Our target is a lipocalin/cytosolic fatty-acid binding domain-containing protein from bacteria, with this sequence: MKKLILGLYLSLFSLGCASMDYTHTVSEVELDRFMKKWYVIAGRLTFMEKGCHNAVEDYTWNEKKQRIDIDFYFNKDSFDGKIKKIPQKAWIKNKTTNAHWKVSPFWPLKFDYLVVALADDYSWTAIGVPNQKYLWIMADHWEMDDEKLSEIIEEIKLKGYNVNEVNRVPQKW
Our starting binder is a nanobody of 115 residues, numbered sequentially along the chain: QVQLQESGGGLVQPGGSLRLSCAASGSISSLSQVGWYRQPPGKQREWVATISRRGWTRYADSVKGRFAISRDNAKNTVYLQMNDLKPEDTAVYYCNAYRGGRQSWGQGTQVTVSS

Computed backbone of the complex, before any changes:
Amino acid sequence: MKKLILGLYLSLFSLGCASMDYTHTVSEVELDRFMKKWYVIAGRLTFMEKGCHNAVEDYTWNEKKQRIDIDFYFNKDSFDGKIKKIPQKAWIKNKTTNAHWKVSPFWPLKFDYLVVALADDYSWTAIGVPNQKYLWIMADHWEMDDEKLSEIIEEIKLKGYNVNEVNRVPQKW
Amino acid sequence: QVQLQESGGGLVQPGGSLRLSCAASGSISSLSQVGWYRQPPGKQREWVATISRRGWTRYADSVKGRFAISRDNAKNTVYLQMNDLKPEDTAVYYCNAYRGGRQSWGQGTQVTVSS
């Protein structure tokens, strides 16, 4: 029973990943404009980010290493919660668009990072992954009203990305 | 969908210069970024340089200071100026662009650097 279920799971997982991968990104990210502090406004986040408050992704280009240094931090469970920092490294996989990265929280793990949507003025962006399990909606300012957030979610949906169960990340600065 | 055509390749001596062109069907200014790649003999295709709509540029370390990417949106063309050419720059050069989430590659142009 357990071995049969595992075999079926692995088979379905392999087939599902190959046939259901989301690959669309924006056609252009100007890295200099994208390398800045981003406030996480809303999303469908990882288990490690559960209960996050004031989540920030701060991107810096490392010219010597030819990579992106990510300073990710948040307060756990409340605005007064313990600050967690999760530094990560990223490398541009699609160097024509700069919109597909490999992100590593630690060696040897690497995950796909897709810029699904980006405002023309770089005021907000939406980040996804190929299996569509996660979504980050981020902005260069920590306040965003519900009307604007709903417009962004609808744009992401029209690009064919899963927008179910998107929740606000509390932001107070 | 955009169609891309490279030109300007040829045979050149070490230390010489060439300018490659990537001409696009339709308005290349409505494209986002354009990248140049090259495939050396017997090797995998590698990234060379990228230019944004507004003219922001990035270069591979191997070509920094020798190559310059530029664009002329009125002519729907992206250029790669290659100076101080070396034998290791020998490759087929391709341009690449995305429109509406779909990529396009040119047919390629051969650059040969030999004494």

Every structure here is computed, and every change in binding is a structure prediction model's judgement of that variant's interface; nothing has been measured.

Let's look at the site. The nanobody sits over an acidic stretch of the target, with E28 and E30 in a loop and D32 in a helix just after it. Nearby are W61 on a strand, E63 in a loop, and a second loop running through N94, K95, T96 and T97. In the starting model, the binder's CDR2 brings two arginines to the acids: R53 forms a salt bridge with E28, and R54 one with E30. In CDR1, Q33 hydrogen-bonds to the backbone of T96 and T97. In CDR3, Y98 lies across S27, N94, T96 and T97, while N96 hydrogen-bonds to T96. This design is our first incumbent.

The first candidate carries Q33P in CDR1 with R53S and R54S in CDR2. It ranks worse, so the incumbent stays. P33 still touches the target's S27, E28 and T96, but the glutamine's hydrogen bonds are gone. Both serines keep a hydrogen bond to an acid, S53 to E28 and S54 to E30, yet neither can form a salt bridge. Losing two positive charges beside acidic residues is a likely reason, though the three mutations can't be separated.

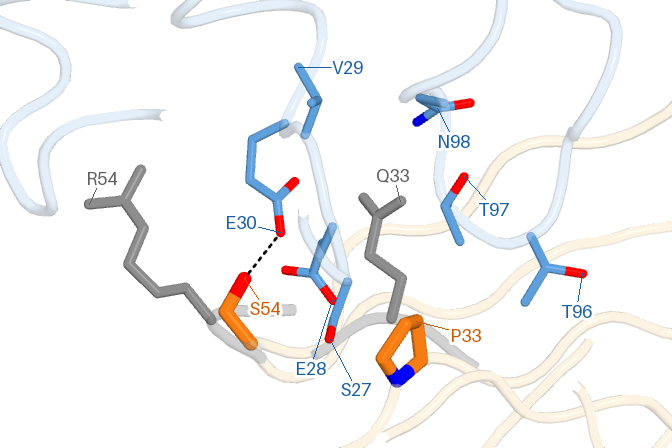
Binder mutations Q33P and R54S near target residues E28, E30 and T96, with the old side chains gray, the new ones orange and the target's residues blue. Each close-up shows one of several predicted models, with close polar atoms joined by dashes; the description keeps to bonds found in a majority of the models.

Next come S32D in CDR1, R53N in CDR2 and A97N in CDR3, again on the starting design. This candidate is also predicted to weaken binding, and the incumbent is kept. S32 had rested against the target's S27 and E28; D32 of the binder keeps only a slight touch on S27. N53 and N97 make no lasting contact, and the whole binder shifts. The charge balance probably hurts: a negative side chain arrives and a positive one leaves, close to the target's acids.

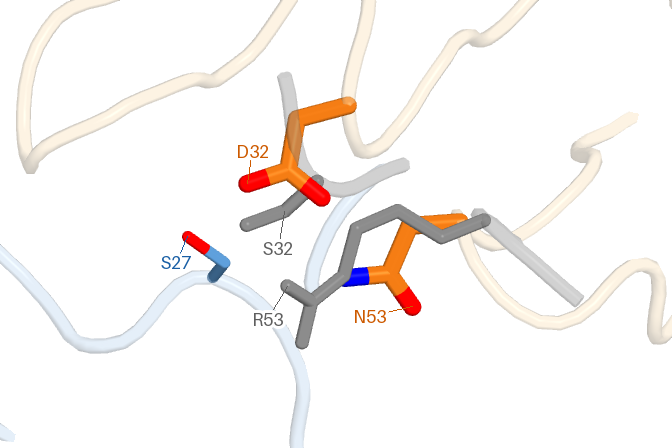
Binder mutations S32D and R53N, with target residue S27.

Now S32H and Q33H, neighbors in CDR1, together with G100T in CDR3. The candidate ranks far worse and is dropped. The model no longer settles on a trustworthy placement, so there are no new contacts to read. What we know is what was at stake: S32 against S27 and E28, Q33 hydrogen-bonding to E28, T96 and T97, and G100 lightly touching H24 and S27. Two bulkier histidines may simply crowd this stretch, but G100T could share the blame.

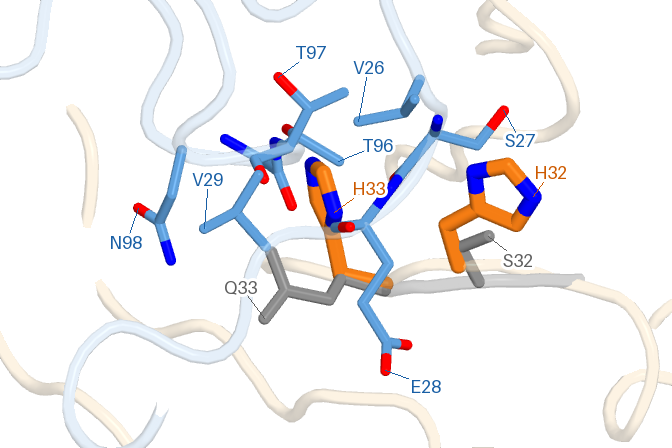
Binder mutations S32H and Q33H near target residues S27, E28, T96 and T97.

The next candidate combines V34I in CDR1 with N96V and G101K in CDR3. Binding is predicted to weaken greatly, and the incumbent holds. Again the computed interface falls apart. Before the change, N96 hydrogen-bonds to the target's T96, while V34 and G101 make only light contact. Valine's side chain cannot hydrogen-bond, so losing that polar link may matter; the bundle doesn't let us prove it.

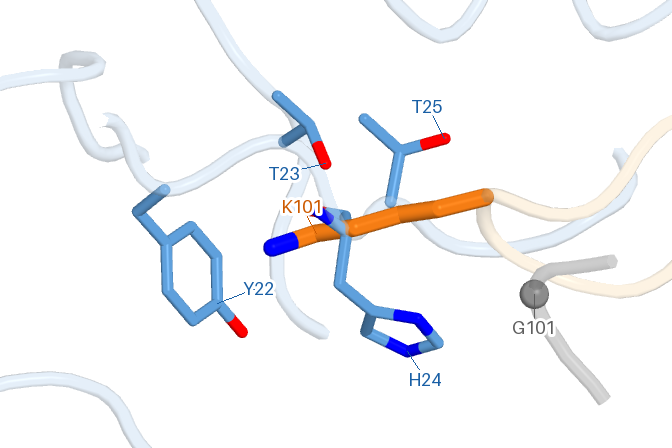
Binder mutation G101K near target residues H24 and T25.

Here is a single mutation, R53Y in CDR2. It ranks far worse, and this time nothing else has changed, so the loss belongs to position 53. The arginine had a salt bridge to the target's E28, plus a hydrogen bond from its own backbone to the same residue. With tyrosine, the model finds no dependable pose. Tyrosine offers an aromatic ring but no positive charge, a plausible reason for the failure beside an acid.

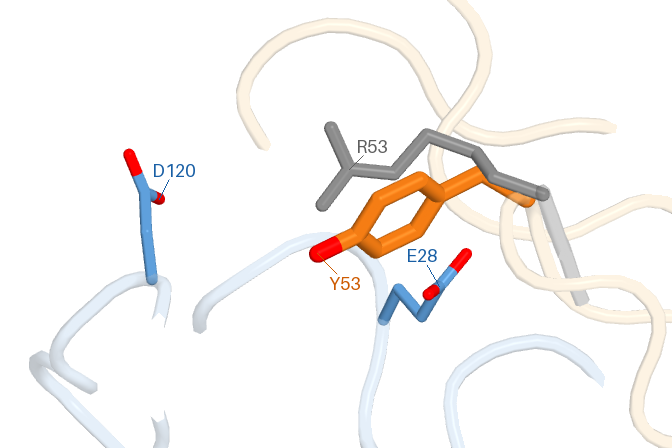
Binder mutation R53Y, with target residues E28 and D120.

Still on the starting design, we take S52T and R58S in CDR2 with Y98E in CDR3. This candidate ranks far worse and goes no further. S52 had hydrogen-bonded to the target's E30, R58 had packed against L31 and W61, and Y98 had covered S27, N94, T96 and T97. None of that can be traced in the variant, whose placement is unreliable. Swapping a broad aromatic side chain for a negative one near E28 looks unfavorable, but the bundle leaves the culprit open.

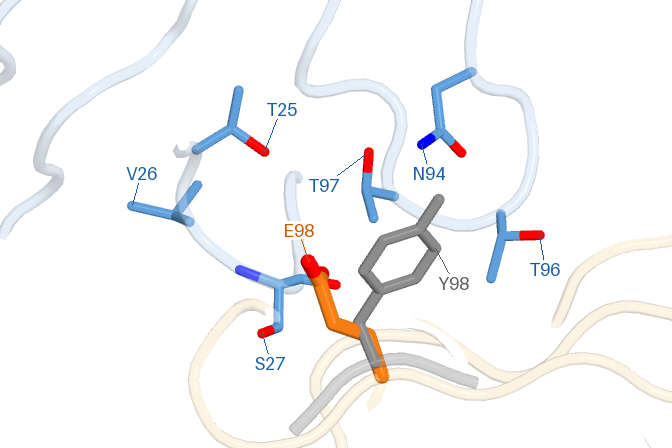
Binder mutation Y98E near target residues S27, N94, T96 and T97.

Position 98 again, now alone: Y98M. This candidate ranks better and becomes the new incumbent. On paper the contacts look thinner. The tyrosine's hydrogen bond to N94 disappears, and M98 packs against just E28 and T96 of the target. But the binder shifts as a whole, bringing R54 against D32, while Q33 gives up its contacts with E28 and T97. Perhaps the slimmer, non-aromatic side chain permits this different seating; the contact list alone doesn't explain the gain.

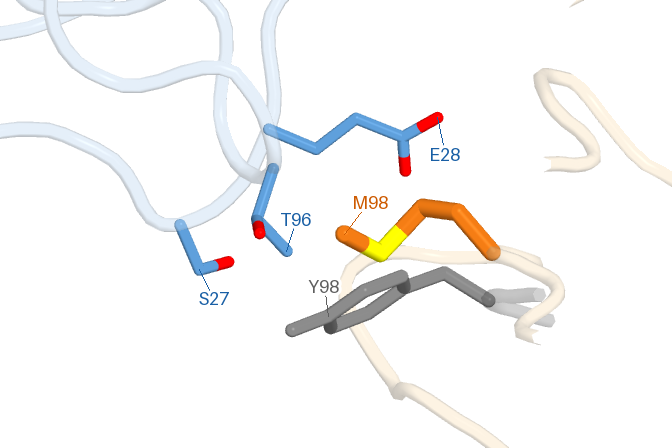
Binder mutation Y98M, with target residues S27, E28 and T96.

On that new incumbent, three CDR2 mutations arrive together: S52T, R54K and R58N. The candidate is predicted to strengthen binding, and it takes over as incumbent. T52 now hydrogen-bonds to the target's D32, which S52 had only grazed. K54 still packs on D32 and adds a backbone hydrogen bond to it. N58 keeps its packing on W61 and hydrogen-bonds to Q66, but gives up R58's hydrogen bond to N98. Nearby, T57 gains hydrogen bonds to E63, and R53 one from its backbone to D32. A richer polar network probably helps, though no one mutation can claim it.

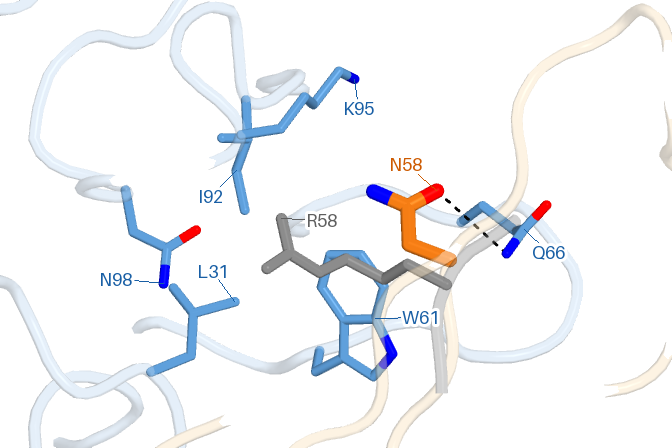
Binder mutation R58N near target residues W61, Q66 and N98.

The next candidate brings Q33Y in CDR1, R53Y in CDR2 and G100K in CDR3. It ranks far worse, leaving the incumbent in place. In the current pose, Q33 hydrogen-bonds to the backbone of the target's K95 and to N98, and R53 makes its salt bridge with E30 rather than E28. The variant has no pose we can rely on. Removing the arginine's charge is again a likely problem, in line with R53Y on its own, but the other two mutations may add to it.

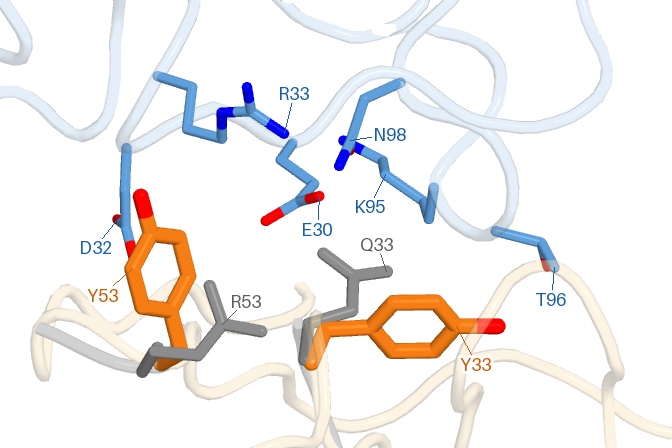
Binder mutations Q33Y and R53Y near target residues E30, D32, K95 and N98.

Now Q33K by itself. It ranks worse, and the incumbent keeps its glutamine. The lysine still reaches the loop, hydrogen-bonding to the backbone of the target's K95 and T96. What goes missing is the hydrogen bond to N98, and that loss may be what counts in this background.

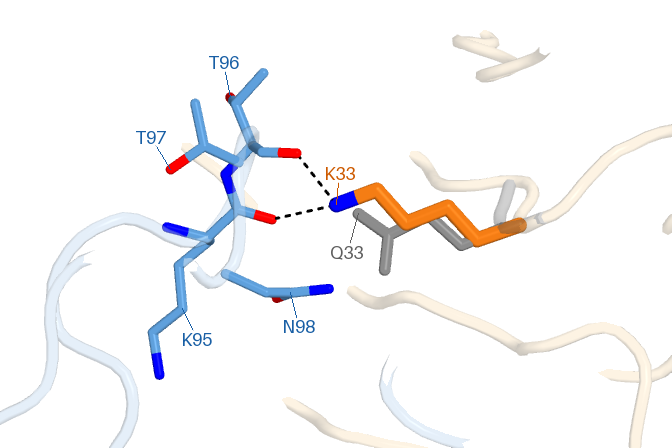
Binder mutation Q33K near target residues K95, T96 and N98.

We return to CDR2 with T52K and N58T, and to CDR3 with G101Q. The prediction is much weaker binding, so this candidate is set aside. The incumbent has T52 hydrogen-bonded to the target's D32, N58 packed on W61 and bonded to Q66, and G101 using its backbone to hydrogen-bond to E28. No confident replacement for these contacts emerges. One guess is that the larger glutamine disturbs the tight spot held by G101, but the three changes remain tangled.

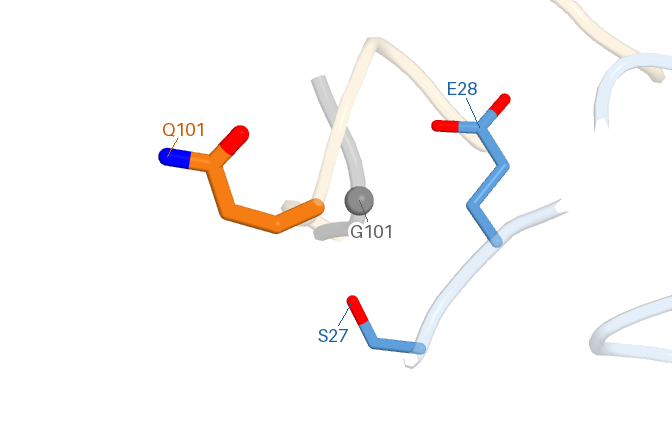
Binder mutation G101Q, with target residues S27 and E28.

Q33K comes back, this time with L31F in CDR1 and Y59D at the end of CDR2. The candidate ranks better and becomes the incumbent. K33 makes the same backbone hydrogen bonds to the target's K95 and T96 as it did alone. F31, like L31 before it, has no lasting contact. The visible difference is at position 59: Y59 only brushed Q66, whereas D59 hydrogen-bonds to it through both backbone and side chain, and T57 now bonds to Q66 too. A small polar side chain seems to suit Q66, but the credit belongs to the combination.

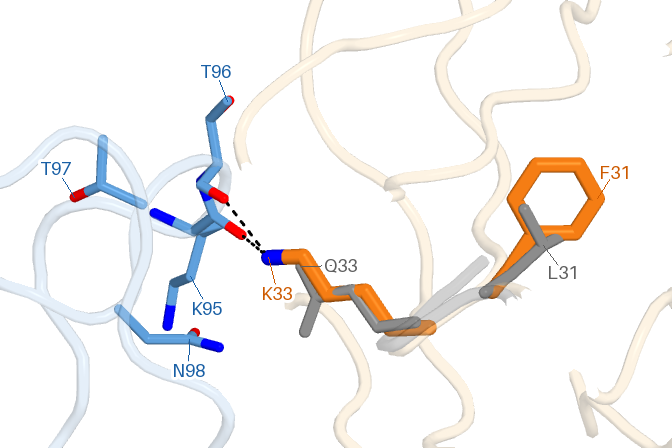
Binder mutations L31F and Q33K near target residues K95, T96 and N98.

Three more CDR2 mutations follow: T52S, K54R and T57P. Together they rank far worse, and the incumbent survives. At stake are the hydrogen bonds from T52 and K54 to the target's D32, and those from T57, by backbone and side chain, to E63 and Q66. The new interface isn't modelled with confidence. Proline lacks the backbone hydrogen that T57 could offer, and its side chain cannot hydrogen-bond, so T57P is a reasonable suspect, not a proven one.

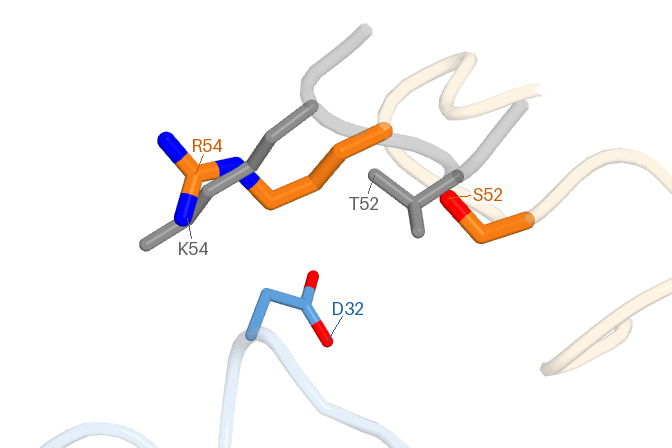
Binder mutations T52S and K54R, with target residue D32.

A single CDR3 mutation now, Q103A. It ranks worse, and Q103 stays. The glutamine had only a glancing contact with the target's T96, and the alanine has none. Losing a polar side chain may cost a little there, but so slight a contact doesn't really account for the result.

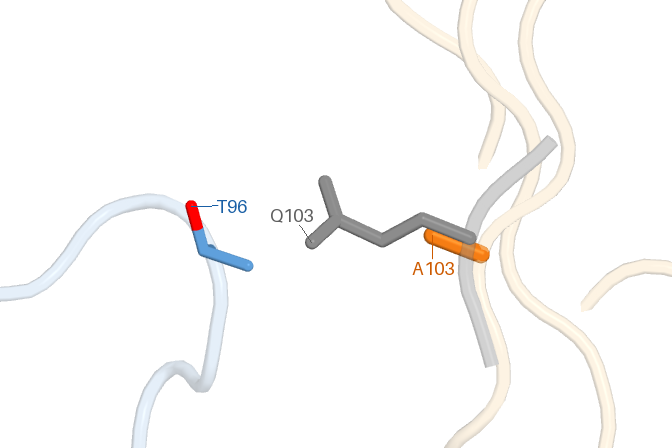
Binder mutation Q103A, with target residue T96.

The following candidate has K33P in CDR1, K54S in CDR2 and Q103N in CDR3. It is predicted to bind far more weakly, so nothing carries forward. K33 had been hydrogen-bonding to the backbone of the target's K95 and T96, and K54 had been packing on D32. With the pose no longer dependable, we can't see what replaces them. Two positive side chains are lost, one of them beside an acid, which may explain part of the drop.

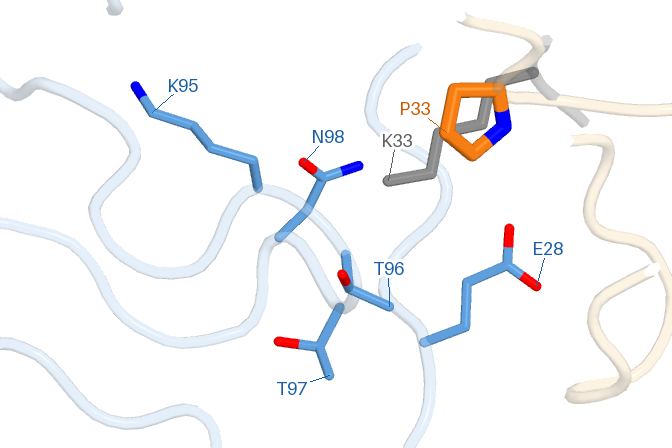
Binder mutation K33P near target residues K95, T96 and N98.

Finally, D59E, alone, in CDR2. It ranks worse, and the incumbent keeps D59. The charge is the same, and the glutamate's side chain still hydrogen-bonds to the target's Q66, but the backbone hydrogen bond at this position is gone. The longer side chain probably fits less neatly.

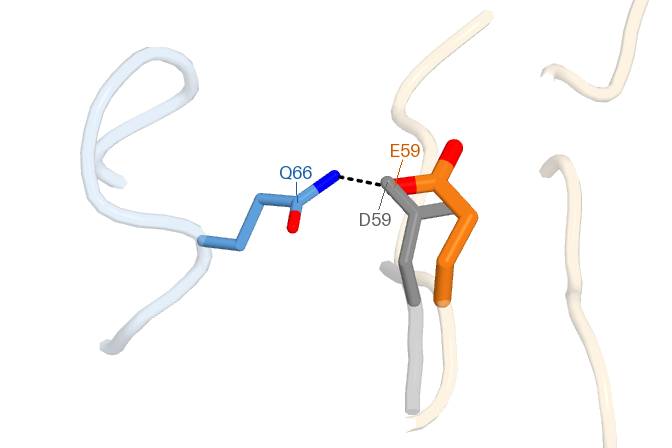
Binder mutation D59E, with target residue Q66.

So the overall best is the candidate with L31F, Q33K and Y59D, built on Y98M and then S52T, R54K and R58N. It ranks far better than the starting design, and its interface is modelled with confidence. Its full sequence is: QVQLQESGGGLVQPGGSLRLSCAASGSISSFSKVGWYRQPPGKQREWVATITRKGWTNDADSVKGRFAISRDNAKNTVYLQMNDLKPEDTAVYYCNAMRGGRQSWGQGTQVTVSS

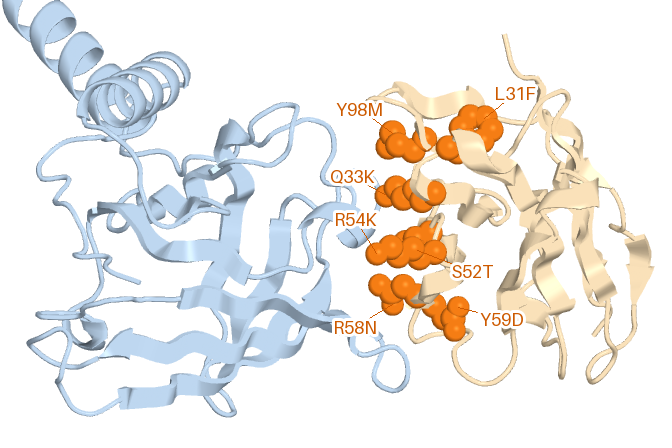
The whole final complex, with the target in pale blue, the nanobody in pale orange and the side chains that differ from the start shown as orange spheres.

What does this target want from a binder? The predictions favor a CDR2 rich in positive and polar groups, set against the acidic stretch. Position 53 is the clearest case: keep arginine, which reaches E30 in the final model, because tyrosine alone ranks far worse and every other candidate that replaces the arginine also loses. At 54, a basic side chain beside D32 looks sensible; lysine belongs to a winning trio, while serine appears only in losing ones. Threonine at 52 and asparagine at 58 rest on that same trio, so their separate worth is unsettled.

Further along, T57 links to E63 and Q66, and proline there is best avoided, with the caution that it was tried only in company. At 59, aspartate is favored over glutamate directly, but over tyrosine only as part of a combination.

In CDR3, methionine at 98 is the best-supported gain, beating tyrosine on its own against E28 and T96; glutamate there appears only in a losing bundle. Glycine at 101 is worth keeping, since both larger replacements sit in candidates that rank far worse. Q103 also deserves to stay, even though its contact is slight.

Position 33 depends on its surroundings. It needs a polar side chain that reaches the backbone of the K95 and T96 loop. Lysine loses to glutamine when swapped in alone, yet features in the best design; proline, histidine and tyrosine appear only in candidates that lose. The broader lesson is to match the acids with positive charge, keep the polar links to Q66 and the K95 loop, and test combinations as well as single mutations.